Nanobody design against nucleoid-associated protein ENX92_05765

The starting design was a 125-residue nanobody that sat with its CDR3 loop paired along a strand of the target, the nucleoid-associated protein ENX92_05765 from Armatimonadota. However plausible, the structures and binding effects described here were computed, not measured.

Target: MSPGFGGRNPFGALGDLNRLVRQAQKMQEDLQAAQEELEQARITASSGGGAVVATVTGKGRLLDLSIRPEVVDSNDVEMLQDLIVTAVREAQTQAEQHAKKRMEEIAGASGMPPGLF

Starting binder, numbered sequentially rather than by an antibody scheme: QVQLVESGGGVVQTGDSLMLSCTVSGHTVSTYNVGWFRQTPRKQREFVAAILRGSSSTIYGNSVKGRFTVSRDNAKNMVYLRMNSLKPEDTAVYFCAVNNNRVVIISDESFYDYWGQGTQVTVSS

Binder Arg102, Val104 and Ile106 formed backbone hydrogen bonds with target Ser46, Thr44 and Arg42, respectively. Between them, binder Val103 and Ile105 reached toward the target helix bearing Glu90, Gln94 and His98. In CDR2, Leu52 and Ile59 rested on the target's strands, while framework Asn62 hydrogen-bonded to target Gln40 and Arg42. Each mutant was built on and compared with the reference, the best design at that point.

The replacements p.Arg102Tyr/p.Val103Met/p.Ser107Leu made predicted binding far worse. Binder Arg102 had formed a salt bridge with target Glu90, binder Val103 had fitted against target Ala45, Glu90 and Gln94, and binder Ser107 had hydrogen-bonded to the target's Arg42 backbone. The mutant could not be placed reliably, so lost polar contacts and added bulk both remained possible causes.

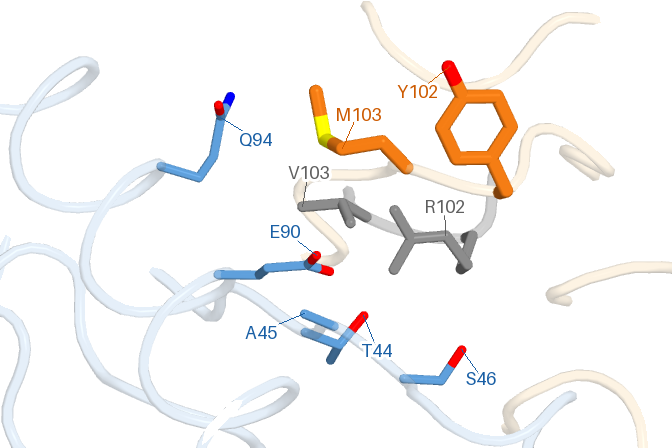
Binder p.Arg102Tyr/p.Val103Met overlaid on the reference pose, with old side chains gray, new ones orange, and target residues including Ser46 and Glu90 blue. Dashes in these pictures mark polar contacts in a single prediction; the text follows the consensus of the predictions, so the two can differ.

Adopting p.Val103Met/p.Val104Met/p.Ile105Leu brought a large predicted loss of binding, with no dependable pose. These binder positions formed the middle of the paired strand, opposite target Thr44. Valine and isoleucine branch at the beta carbon, which favors an extended backbone, so losing that shape may have mattered even though the stretch stayed hydrophobic.

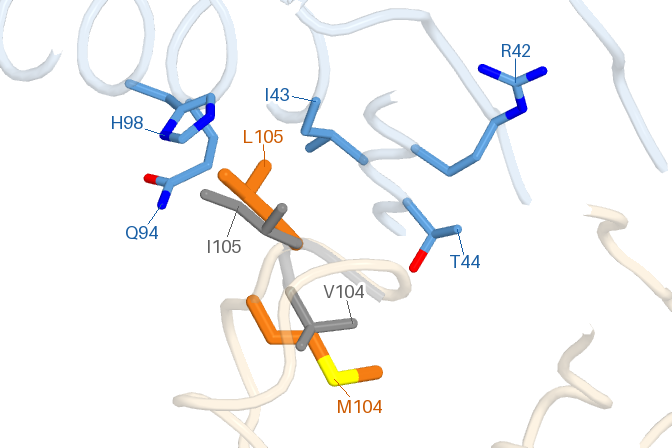
Binder p.Val104Met/p.Ile105Leu overlaid on the reference pose, beside target Ile43, Thr44 and His98.

Carrying p.Ile105Gly, the binder formed a far weaker modelled interaction than the reference. Its isoleucine had nestled against target Ile43, Gln94 and His98, spanning strand and helix. Glycine offers no side chain for that space and loosens the backbone, either of which could explain why no clear pose emerged.

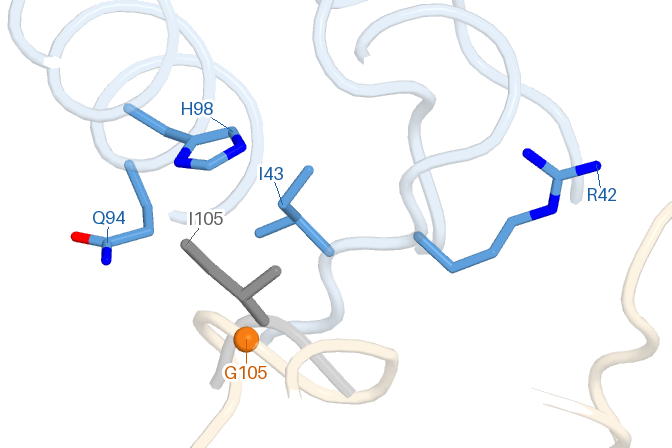
Binder p.Ile105Gly superimposed on the reference pose, with target Ile43, Gln94 and His98.

The combination p.Arg102His/p.Ile105Leu/p.Ile106Glu left expected binding much poorer and the placement uncertain. Binder Ile106 had lain against target Arg42 and Thr44. A glutamate might seem a good partner for that arginine, but any attraction apparently failed to offset the altered packing and the loss of the salt bridge to target Glu90.

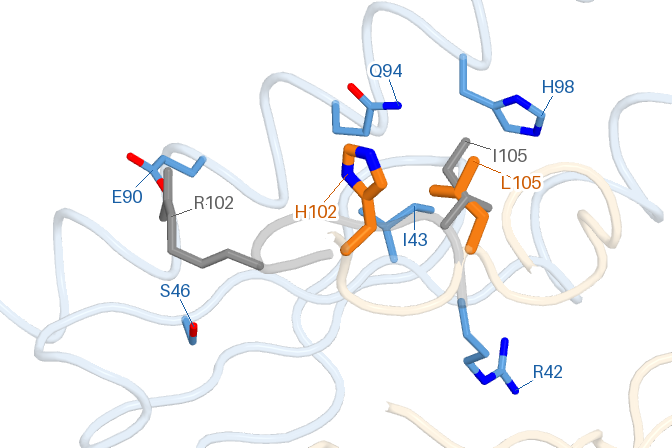
Binder p.Arg102His/p.Ile105Leu laid over the reference pose, near target Ile43, Ser46, Glu90 and His98.

With p.Arg102Tyr alone, the result was a predicted loss of binding. Besides pairing with target Glu90, the arginine had leaned on target Ser46 and hydrogen-bonded to its backbone. A rigid aromatic ring may suit this polar site poorly, although the mutant's pose was too uncertain to confirm that.

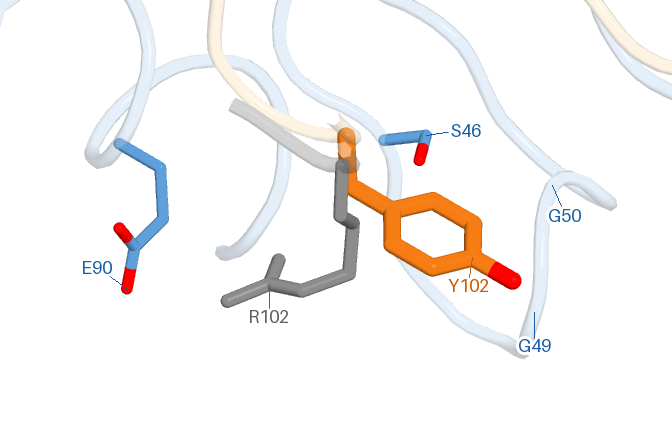
Binder p.Arg102Tyr with target Ser46, Gly49, Gly50 and Glu90.

The mutant bearing p.Leu52Phe/p.Gly54Asp/p.Ile105Ser had a much weaker computed interaction than the reference. Binder Leu52 had touched target Thr44 and Val53, and the backbone of binder Gly54 had hydrogen-bonded to target Arg68. Shrinking binder Ile105 was a likely contributor, given the glycine result, but there was no reliable pose and the effects could not be separated.

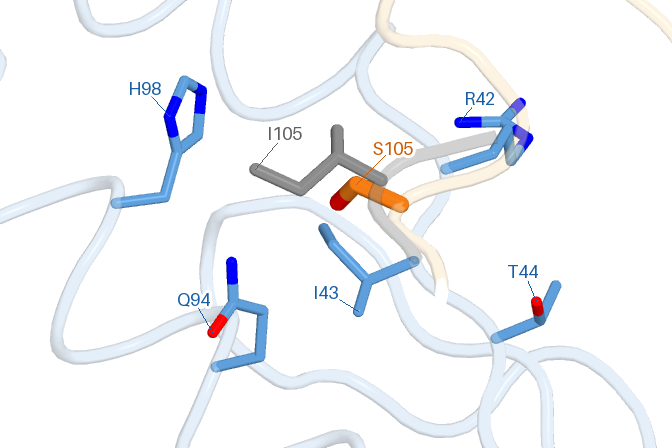
Binder p.Ile105Ser overlaid on the reference pose, facing target Ile43, Gln94 and His98.

On its own, p.Ser107Leu made little difference to predicted binding and was not kept. The serine had packed against target Ala41 and Arg42 and hydrogen-bonded to the latter's backbone, whereas leucine only grazed these and target Gln40. The binder shifted: its Ser57 switched from target Ser66 to Asp64, its Ile59 left target Thr55, and its Asn62 lost the bond to target Arg42. The contacts alone did not explain why this cost so little.

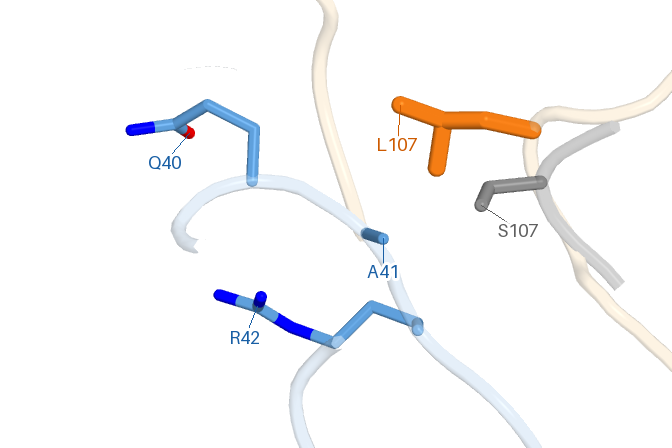
Binder p.Ser107Leu beside target Gln40, Ala41 and Arg42.

Taking on p.Ser56Gly/p.Ser57Asp/p.Arg102Lys led to a drop in modelled binding. Binder Ser56 had made no lasting contact, while binder Ser57 had hydrogen-bonded to target Ser66. Lysine preserved the positive charge that had paired with target Glu90, but that was not enough in this combination. Without a trustworthy pose, the cause stayed open.

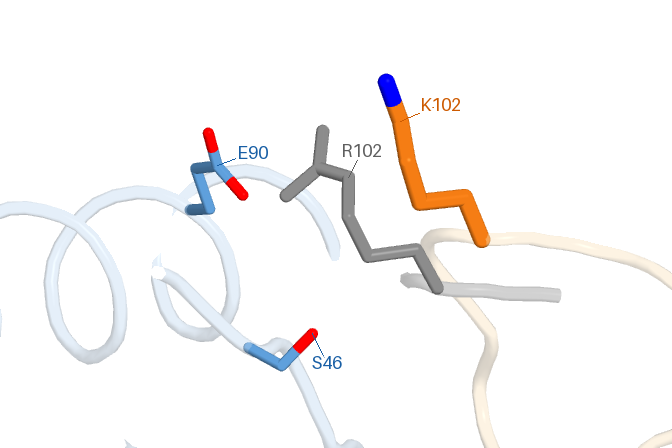
Binder p.Arg102Lys with target Ser46 and Glu90.

With p.Leu52Tyr, the predicted interaction was far weaker than that of the reference, and the binder found no convincing position. Leucine had sat on target Thr44 and Val53, short side chains on the strands. The larger, flatter tyrosine probably fitted that surface badly.

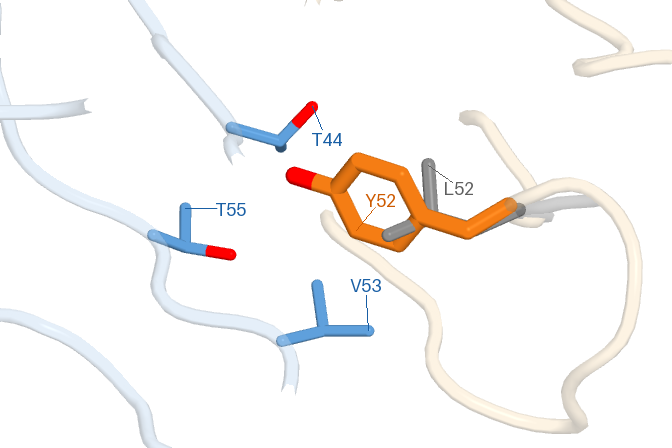
Binder p.Leu52Tyr superimposed on the reference pose, over target Thr44, Val53 and Thr55.

The replacement p.Val103Ile made computed binding worse and left the pose unresolved. Isoleucine keeps valine's branching and adds only one carbon, which suggested that the space among target Ala45, Glu90 and Gln94 had little room to spare.

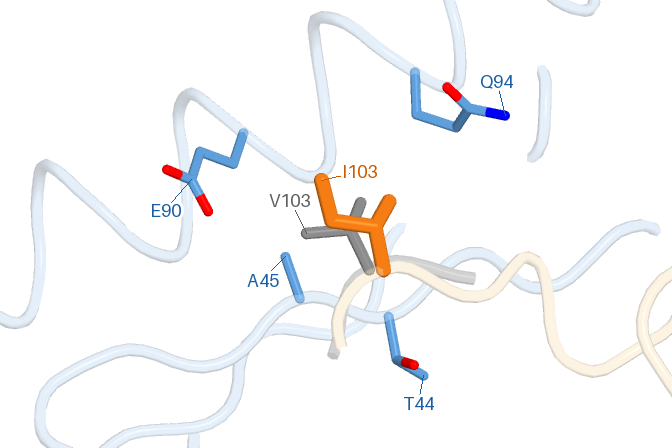
Binder p.Val103Ile laid over the reference pose, among target Ala45, Glu90 and Gln94.

Introducing p.Ile59Thr/p.Arg102Thr/p.Ile105Phe resulted in a loss of predicted binding. Binder Ile59 had covered target Arg42 and Thr55, and threonine offers less nonpolar surface. The mutant also gave up the salt bridge and put a bulky ring where isoleucine had met target Ile43 and His98. It had no secure placement, and no single replacement could be blamed.

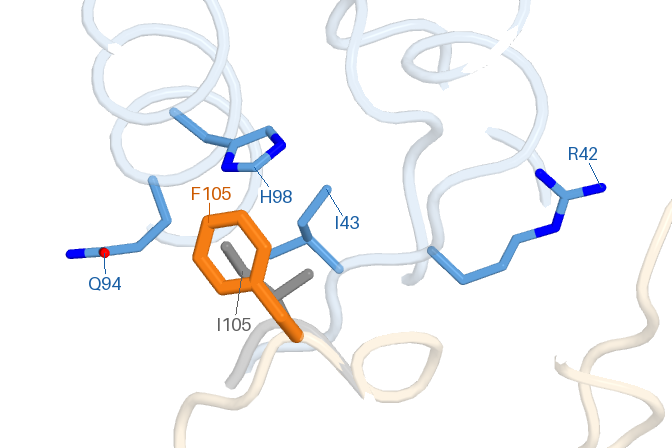
Binder p.Ile105Phe near target Ile43, Gln94 and His98.

Carrying p.Gly54Asn, the binder formed a stronger modelled interaction and became the new reference. Its Asn54 made the same backbone hydrogen bond to target Arg68 as glycine had, so the contacts did not account for the gain. Asparagine may have steadied the loop, since it is less flexible yet tolerates some of the turn conformations that glycine favors.

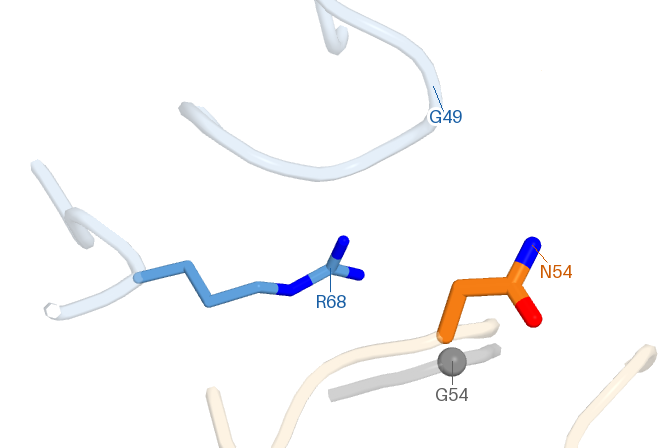
Binder p.Gly54Asn with target Gly49 and Arg68.

Added to that reference, p.Arg102Asp made predicted binding worse and was dropped. Aspartate kept the backbone pairing with target Ser46 but lost arginine's other contacts there, along with the salt bridge to target Glu90. Those losses, perhaps with some repulsion between the acids, plausibly explained the decline in this setting.

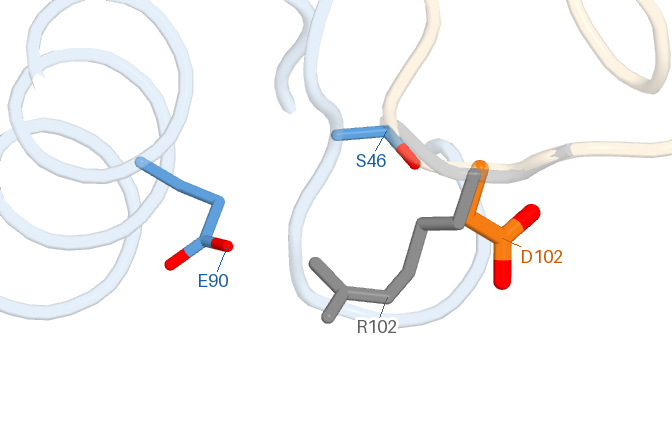
Binder p.Arg102Asp beside target Ser46 and Glu90.

When the binder took on p.Ile106Ser, expected binding fell sharply and no reliable pose remained. The isoleucine had paired with the backbone of target Arg42 while packing against that residue and target Thr44. Small, polar serine probably sacrificed the packing and supported the strand less well.

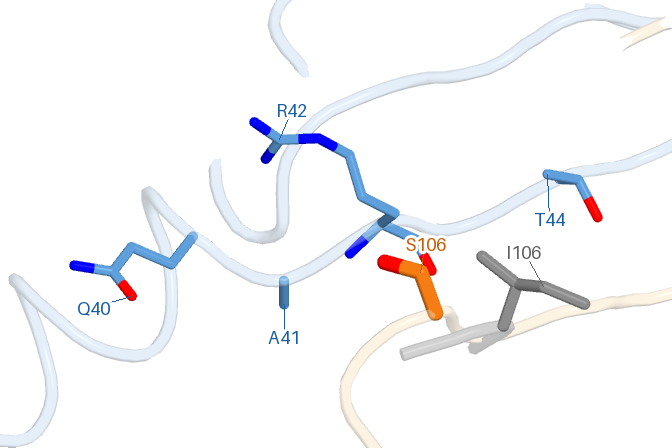
Binder p.Ile106Ser overlaid on the reference pose, near target Arg42 and Thr44.

With p.Leu52Ile/p.Arg102Asp/p.Ser107Thr, the predicted interaction was far stronger than that of the reference, and all three replacements were kept. Binder Ile52 touched target Thr44 and Val53, whereas the reference's leucine had by then reached only Thr44. Binder Thr107 retained the hydrogen bond to the target's Arg42 backbone and added packing against target Ala41 and Arg42. Binder Asp102 lacked the salt bridge but supplemented its backbone pairing with another hydrogen bond to target Ser46, and binder Ser57 settled against target Val53. Because aspartate alone had been unfavorable, the gain presumably depended on one or both of its companions.

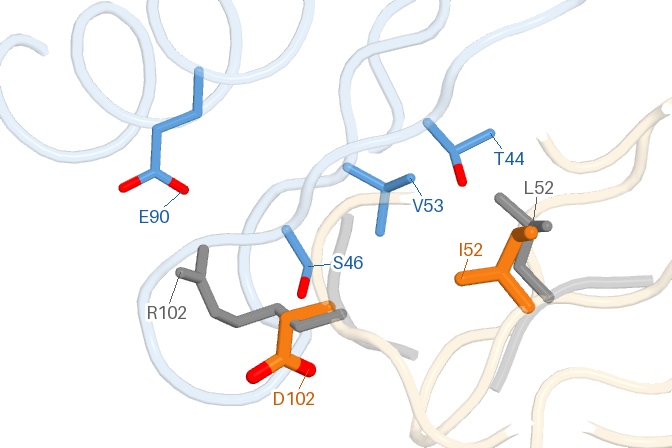
Binder p.Leu52Ile/p.Arg102Asp with target Thr44, Ser46, Val53 and Glu90.

That mutant was the best overall. It differed from the start by p.Leu52Ile/p.Gly54Asn/p.Arg102Asp/p.Ser107Thr, had a confidently modelled interface, and was predicted to bind far better.

Final binder: QVQLVESGGGVVQTGDSLMLSCTVSGHTVSTYNVGWFRQTPRKQREFVAAIIRNSSSTIYGNSVKGRFTVSRDNAKNMVYLRMNSLKPEDTAVYFCAVNNNDVVIITDESFYDYWGQGTQVTVSS

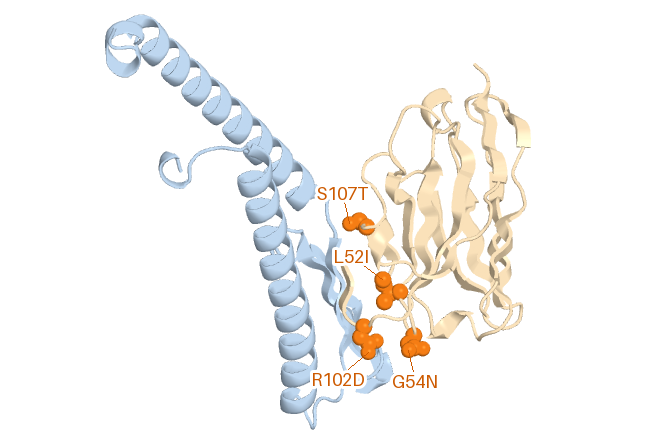
The whole final complex, with the target pale blue, the binder pale orange, and side chains that differ from the start as orange spheres.

The predictions favored a CDR3 strand paired with target Arg42, Thr44 and Ser46 and built from beta-branched, hydrophobic residues: binder Val103 in the snug site by target Ala45, binder Val104 in the backbone pairing, binder Ile105 against target Ile43 and His98, and binder Ile106 over target Arg42 and Thr44. In CDR2 they favored a branched aliphatic side chain at 52, facing target Thr44 and Val53, and asparagine over glycine at 54. Binder position 102 depended on context: arginine beat tyrosine and aspartate as single replacements, yet the best design combined aspartate with binder Ile52 and Thr107. Binder position 107 also tolerated leucine. The predictions argued against an aromatic ring at binder position 52, extra bulk at 103, and cutting back either isoleucine at 105 or 106.